# Side-chain choices in a minibinder against a Sodalis DUF7446 protein

The target is a DUF7446 family protein from Sodalis.

Target sequence: MAKNIHIGLSPLTGTIFAGTAKPMKGGPAGAMQFTGEKVDVTDLALGAVAQKLAMEGGVASFTMVDGRTLQLRAEYIAKPAAPIVRRCPRCGSSLVTTERRPNGNSTCDQGHIFPTASANGGSHGKN

Starting minibinder: SLFLSKLKPGDEIYTTQDVLSKKGEIHHVKRKALKLKNGNLLVETEIFDENGNRVQPKETFELKKGDEFWFEFN

Co-folded model of the target and the binder:
């Protein structure tokens, strides 16, 4: 396993690669090229960075050579709230007991069982 | 999801990236890459301002087969 691993973002494809690399001969200034095997690490790198930022308060800042600050942020997004009004789609009863899990069911006071997402809450209630 | 090494001769990639210049002007960085029969990739870079004027001479270079490239983060 090589000790001189570099990680770089392709400006042509947006893929993040990892592998051994060196400055590009005869290419644009500041360009690097991979010299051997390289691996697409896009999802792994993004996942690891997201985990790191979430554990450490969600922000990393970089002072760029042109004087600007580039900021990277990770935030959890709250789970969407259940619909405010719930009624049984079969009988219209508003007396409904709901399971507290994703994709759970609700049961009305008449015993009808239905997916909670299908209750009277909007066009997205199907799932 | 696209690897440059998977391109076939004659395949082309076109990309556009908007960047902010030091003067605060948006520049359009356009790249064209053509896969050659020898397996190398011919890469052209053009930069235009918001009015469509070229802001530097077109740059061209040839990327060796199997090599990906990037610019150092700074």
């Amino acid at each position: 396993m090589a000790k001189n691993i570099h990680i770089g973002l392709s400006p042509l494809t947006g893929t993040i690669f990892a592998g051994t690399a060196k400055p590009m001969k005869g290419g644009p200034a500041g360009a690097m090229q991979f010299t051997g095997e390289k691996v697409d690490v896009t999802d792994l790198a993004l996942g690891a960075v997201a985990q790191k930022l979430a554990m450490e308060g969600g922000v990393a800042s970089f002072t760029m050579v042109d004087g600007r600050t580039l900021q990277l942020r990770a935030e959890y997004i709250a789970k969407p709230a259940a619909p405010i009004v719930r009624r049984c789609p079969r009988c219209g009863s508003s007396l409904v007991t709901t399971e507290r899990r994703p994709n759970g069911n609700s049961t009305c006071d008449q015993g009808h069982i239905f997916p909670t997402a299908s209750a009277n809450g909007g066009s997205h209630g199907k799932n | 999801s696209l690897f440059l090494s998977k391109l076939k001769p004659g395949d082309e990639i076109y990309t556009t990236q908007d960047v902010l210049s030091k003067k605060g002007e948006i520049h359009h960085v356009k790249r064209k890459a053509l896969k050659l029969k020898n397996g190398n990739l011919l890469v052209e870079t053009e930069i235009f301002d918001e009015n469509g004027n070229r802001v530097q001479p077109k740059e061209t270079f040839e990327l060796k087969k199997g090599d990906e490239f990037w610019f150092e983060f700074n």

All structures and effects described here are computed, and none is measured experimentally.

## Binder strands, helix and C-terminal loop

The first variant carries G24K, in the binder's second strand, where the glycine has no steady target contact. With this substitution, predicted affinity falls. The model cannot place the variant reliably on the target, so contacts offer no explanation. Possibly the backbone needs glycine's flexibility here.

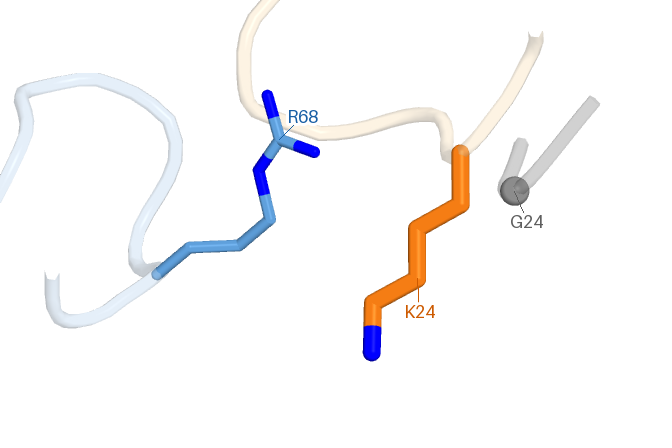
G24K overlaid on the earlier pose near target R68, with the old side chain gray, the new one orange and the target blue. These views use one predicted model apiece and draw its polar contacts as dashes; only those that persist from model to model count as bonds in the text.

V43Y+L63N+E68I alters two strands and the C-terminal loop. Binder V43 grazes target L12, and binder L63 grazes target M24 and Q33. Binder E68 lies against target F17, F34 and K38, and pairs its backbone with that of F34. The prediction marks this as probably a worse binder. No dependable complex emerges, and the loss cannot be assigned to any one substitution.

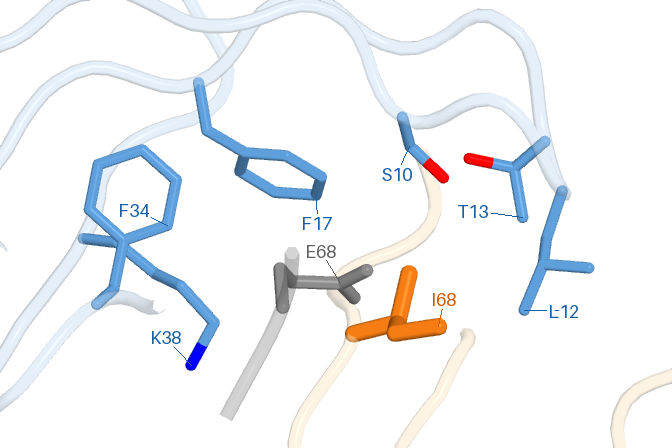
E68I overlaid on the earlier pose, with target F17, F34 and K38.

N74D changes the binder's last residue, which rests against target V65 and shares a backbone hydrogen bond with it. Set against the best design so far, still the starting sequence, its predicted affinity comes out behind. The binding mode is uncertain, but added negative charge may be unwelcome near target D66.

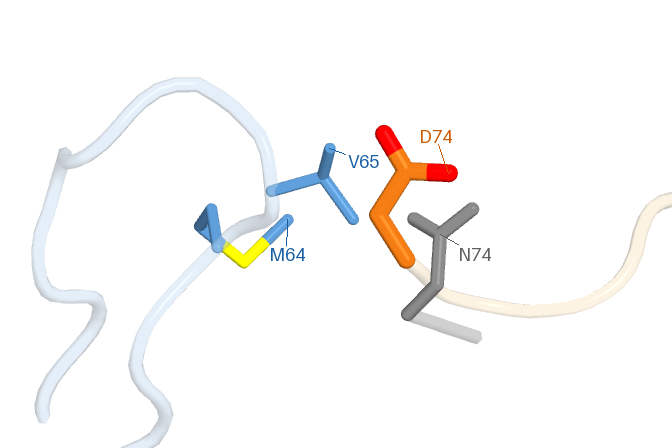
N74D with target M64 and V65.

F3W+S21A+A33R spans the helix and the first two strands. Binder F3 contacts target F17 and D40, binder S21 brushes target R68, and binder A33 meets target L12. These substitutions lower the predicted affinity and leave the placement unresolved. A long, charged arginine may suit the target leucine poorly, although its effect is not isolated.

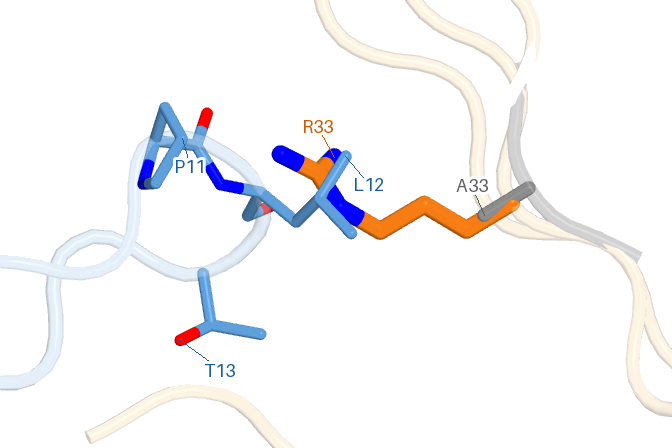
A33R overlaid on the earlier pose, with target P11, L12 and T13.

F71N replaces a ring in the binder's C-terminal loop that sits among target P11, P28 and A31. The computed verdict is probably a worse binder. No reliable structure shows the new contacts, but a small polar amide is unlikely to cover these nonpolar residues as phenylalanine does.

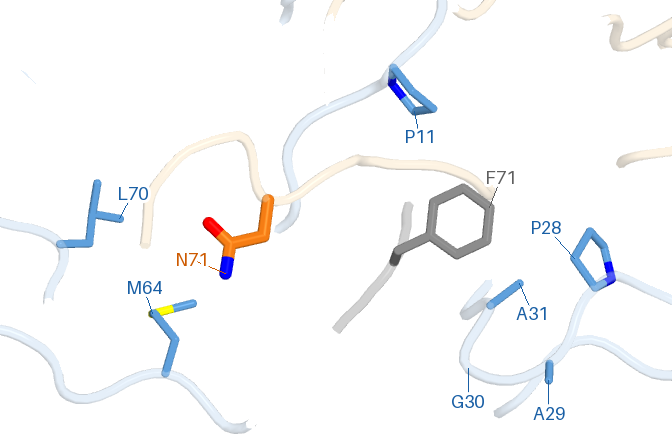
F71N overlaid on the earlier pose, with target P11, P28 and A31.

L2K changes a leucine in the binder's helix that leans on target T13. In predicted affinity, this variant trails the best design so far. Its position on the target is uncertain, and so is the cause of the loss.

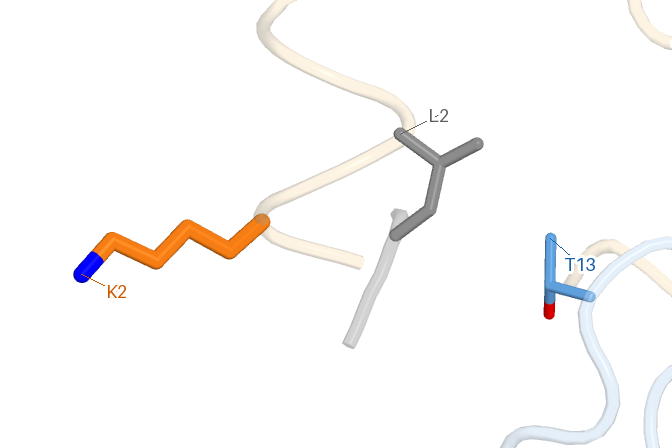
L2K overlaid on the earlier pose beside target T13.

E68D shortens the binder's loop glutamate, which lies along target F17, F34 and K38. Through this change alone, modelled affinity drops, and no trustworthy pose is found. Since the charge is preserved, reach or backbone preference may matter in this sequence background. None of the substitutions up to here is kept.

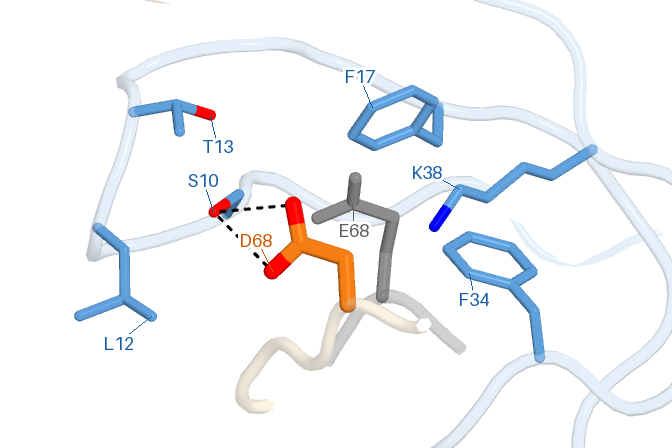
E68D with target S10, F17, F34 and K38.

## Around target P11, M32 and F34

R31V lies in the binder's second strand, where the arginine rests on target P11 and L12. The prediction marks it as probably a far better binder, and it becomes the best design so far.

The valine keeps the contact with target P11. Elsewhere, binder Q17 gains a hydrogen bond to the backbone of target L9 and a contact with P11, while binder L20 reaches target F62. Binder L2, F3 and A33 lose their contacts with target T13, F17 and L12, respectively. A compact, nonpolar residue that favors strands probably fits the proline better than a long, charged one, letting the binder settle differently. One substitution can thus rearrange contacts well beyond its own site.

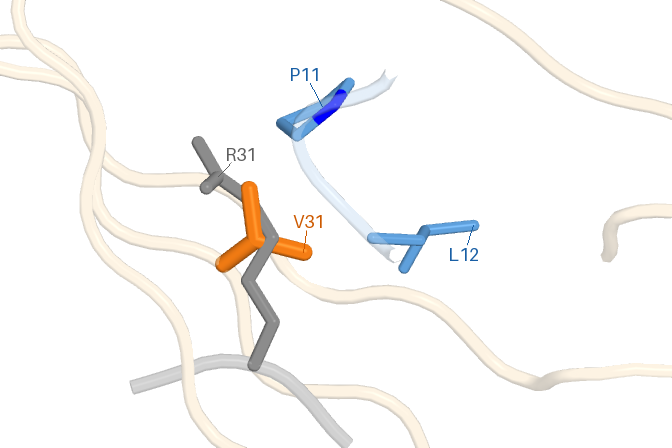
R31V with target P11 and L12.

W70F reduces an aromatic side chain in the binder's C-terminal loop. The tryptophan touches target H6, G8, A21, M32, Q33 and F34, and pairs its backbone with that of M32. Set against the best design so far, the variant's predicted affinity comes out ahead, and W70F is carried forward.

Phenylalanine preserves these interactions except the one with target Q33. Binder T15 now meets target P11, binder I47 meets target P28, and binder E68 hydrogen-bonds to target T13. The smaller ring seems sufficient for this site and may let neighboring surfaces close together.

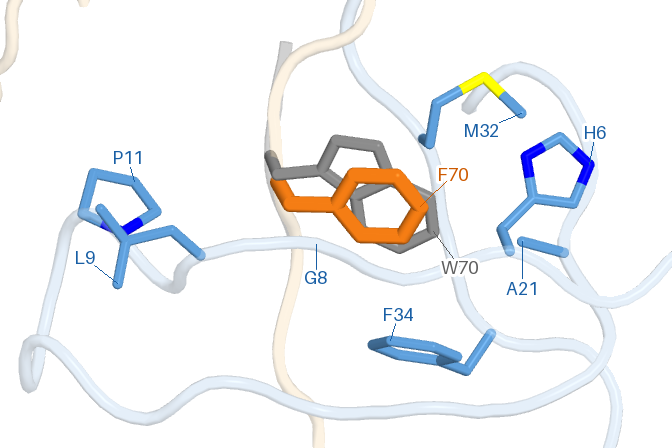
W70F among target H6, G8, A21, M32 and F34.

L20I+E59K+E68D combines changes at separate sites. Binder L20, in the first strand, contacts target F62 and M64, and binder E59, in the fourth, contacts target P28. Binder E68 hydrogen-bonds to target S10 and T13 and lies against F17, F34 and K38. With these substitutions, predicted affinity rises, and all three are kept.

Binder I20 only grazes target L70, while binder K59 spans target G27 and P28. Binder D68 retains target S10, F17 and K38 but gives up T13 and F34. The contacts do not clearly explain the gain. E68D was unfavorable alone in the starting design, so either its companions outweigh its cost or the rearranged interface accommodates it.

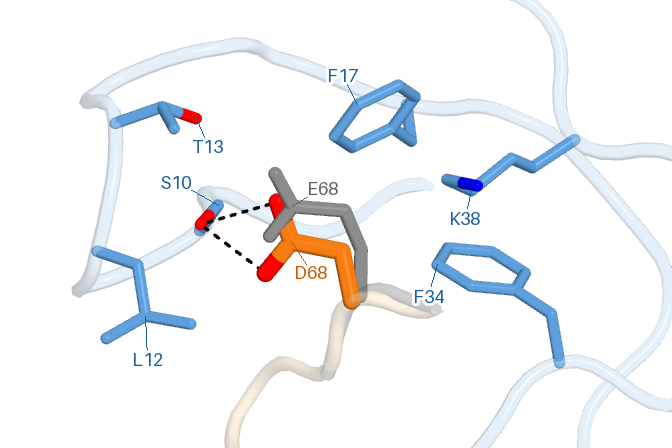
E68D, from the combined variant, with target S10, T13, F17 and K38.

## Binder strands facing target M64 and P11

I26L changes a residue in the binder's second strand that contacts target M64. The computation marks it as probably a neutral change, and it is not kept. Leucine touches the same methionine, which suggests that either branching pattern serves this nonpolar contact.

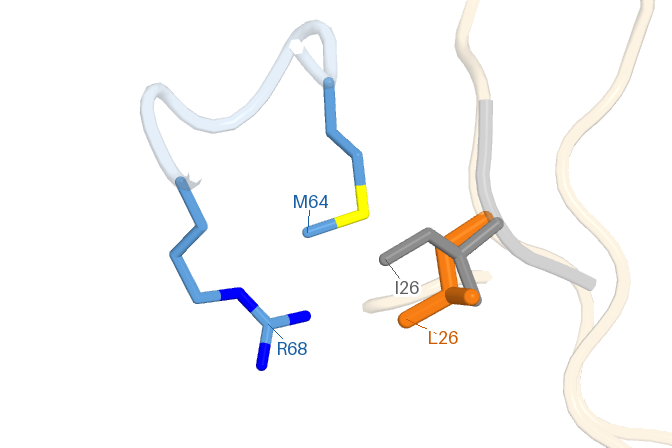
I26L with target M64 and R68.

T15M replaces a threonine in the binder's first strand that both touches target P11 and hydrogen-bonds to its backbone. Compared with the best design so far, its predicted affinity comes out behind, so threonine stays. Methionine keeps the touch but has no hydroxyl to donate the bond. That loss is the likely cause, and a regained hydrogen bond between binder D68 and target T13 apparently does not compensate.

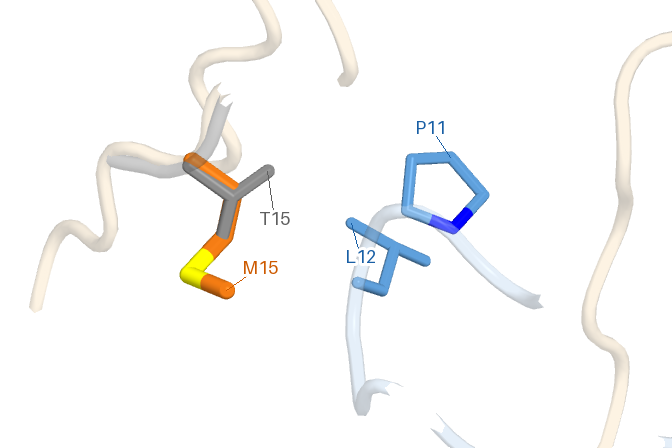
T15M with target P11 and L12.

## The binder loop beside target D66

E50D shortens a binder loop glutamate whose negative charge lies close to that of target D66. With this substitution, predicted affinity holds steady. Aspartate forms a salt bridge with target R68 but remains near D66, and the new ion pair brings no evident benefit.

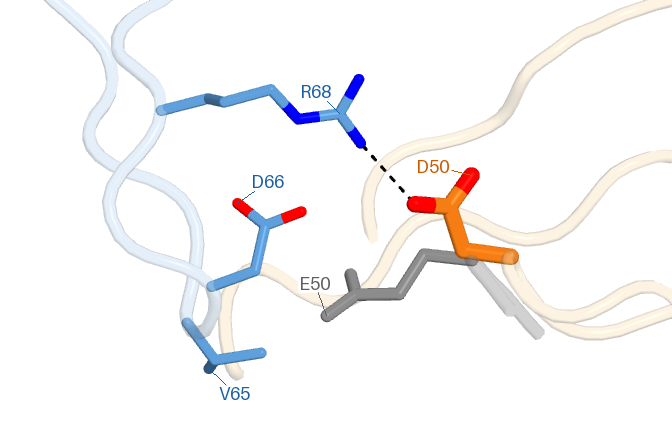
E50D with target V65, D66 and R68.

E50V replaces the same glutamate, beside target D66, with a nonpolar residue. It is predicted to be probably a neutral change. Valine removes the like-charge pairing and only brushes target D66 and R68, suggesting that the repulsion costs little.

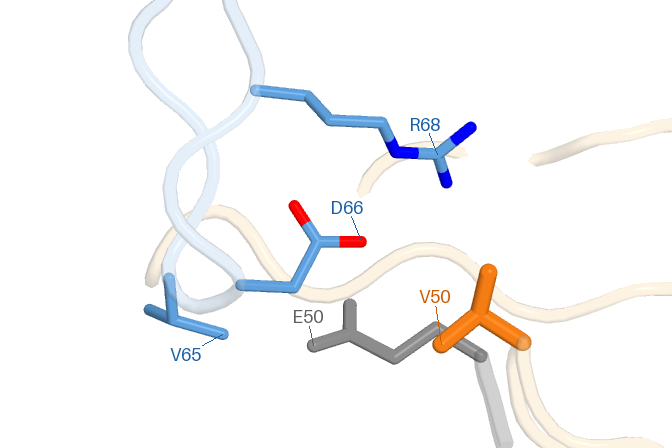
E50V with target V65, D66 and R68.

E50N puts a neutral amide in place of that acid near target D66. Its predicted affinity comes out even with the best design so far, although the asparagine hydrogen-bonds to D66. Water may screen charges and compete for hydrogen bonds here, which would fit all three replacements. The binder keeps E50.

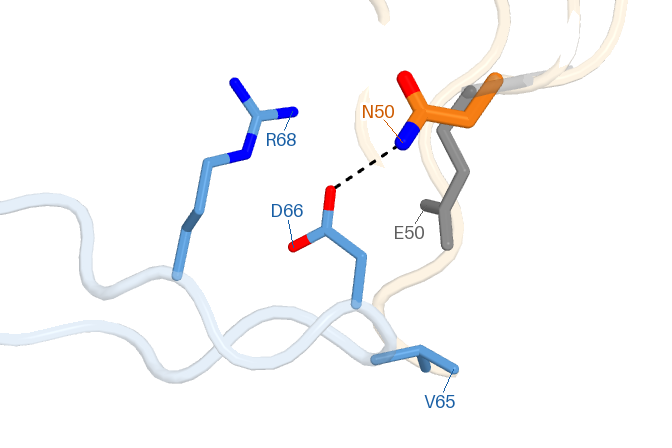
E50N with target V65, D66 and R68.

## Along target L9 to L12 and M24 to P28

In S5D+Q17M+T60I, binder S5 lies in the helix without a lasting target contact, and binder T60, in the fourth strand, grazes target G26. Binder Q17, in the first strand, touches target L9 and P11 and hydrogen-bonds to the L9 backbone. These substitutions leave predicted affinity about level and are not kept.

Binder M17 keeps the packing without the bond, while D5 and I60 behave like their predecessors. Binder F61 gains target G27, and binder F71 loses target P28. The hydrogen bond may be dispensable, or other changes may mask its loss.

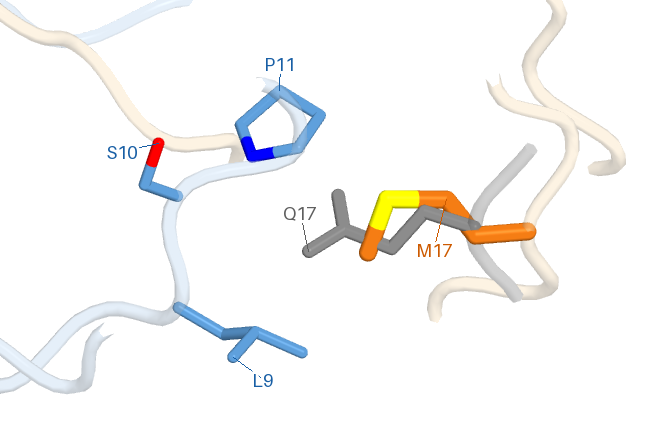
Q17M with target L9, S10 and P11.

F69Y adds a hydroxyl to a binder loop ring that contacts target P11, L12 and M24. The prediction reads as probably a neutral change, and phenylalanine stays. Tyrosine keeps the same partners, while binder T15 shifts its packing from target P11 to L12 and binder I47 loses target P28. The shared ring probably supplies what this site needs.

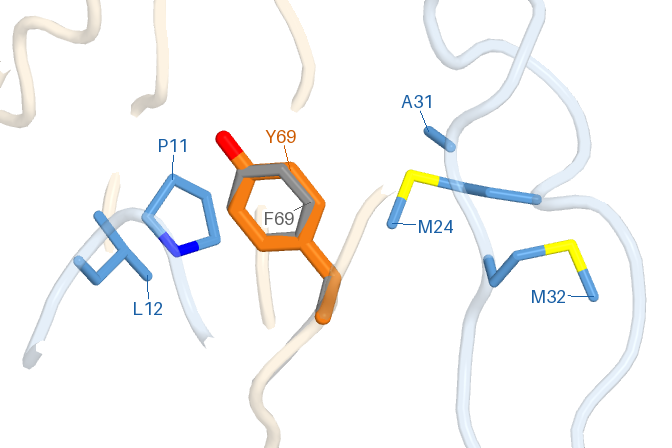
F69Y with target P11, L12 and M24.

## The interface as a whole

The best design overall carries L20I+R31V+E59K+E68D+W70F. It is predicted to bind far better than the starting design, and its interface is modelled with confidence.

Final minibinder: SLFLSKLKPGDEIYTTQDVISKKGEIHHVKVKALKLKNGNLLVETEIFDENGNRVQPKKTFELKKGDDFFFEFN

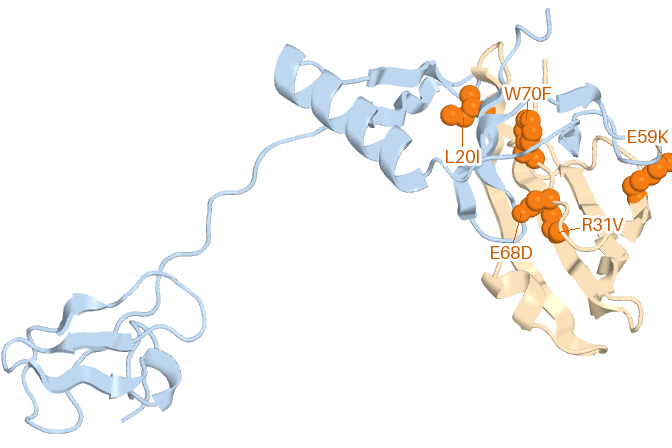
The final complex, with the target pale blue, the binder pale orange and side chains that differ from the start as orange spheres.

The predictions favor a binder that surrounds target P11 with nonpolar surface and lays an aromatic loop alongside it. At binder position 31, compact valine is strongly preferred to arginine. Position 70 favors phenylalanine over tryptophan, with its backbone paired to target M32. Position 71 favors its phenylalanine over a small amide, and position 69 accepts phenylalanine or tyrosine. Threonine at position 15 adds a hydrogen bond to the target backbone that appears worth preserving.

Binder I20, K59 and D68 are supported only as a set. Position 26 accepts isoleucine or leucine, and position 50 tolerates acidic, amide and nonpolar side chains alike. The predictions argue against asparagine at 71 and methionine at 15 and, at least in the starting background, against lysine at 2 or 24 and a lone change to aspartate at 68 or 74.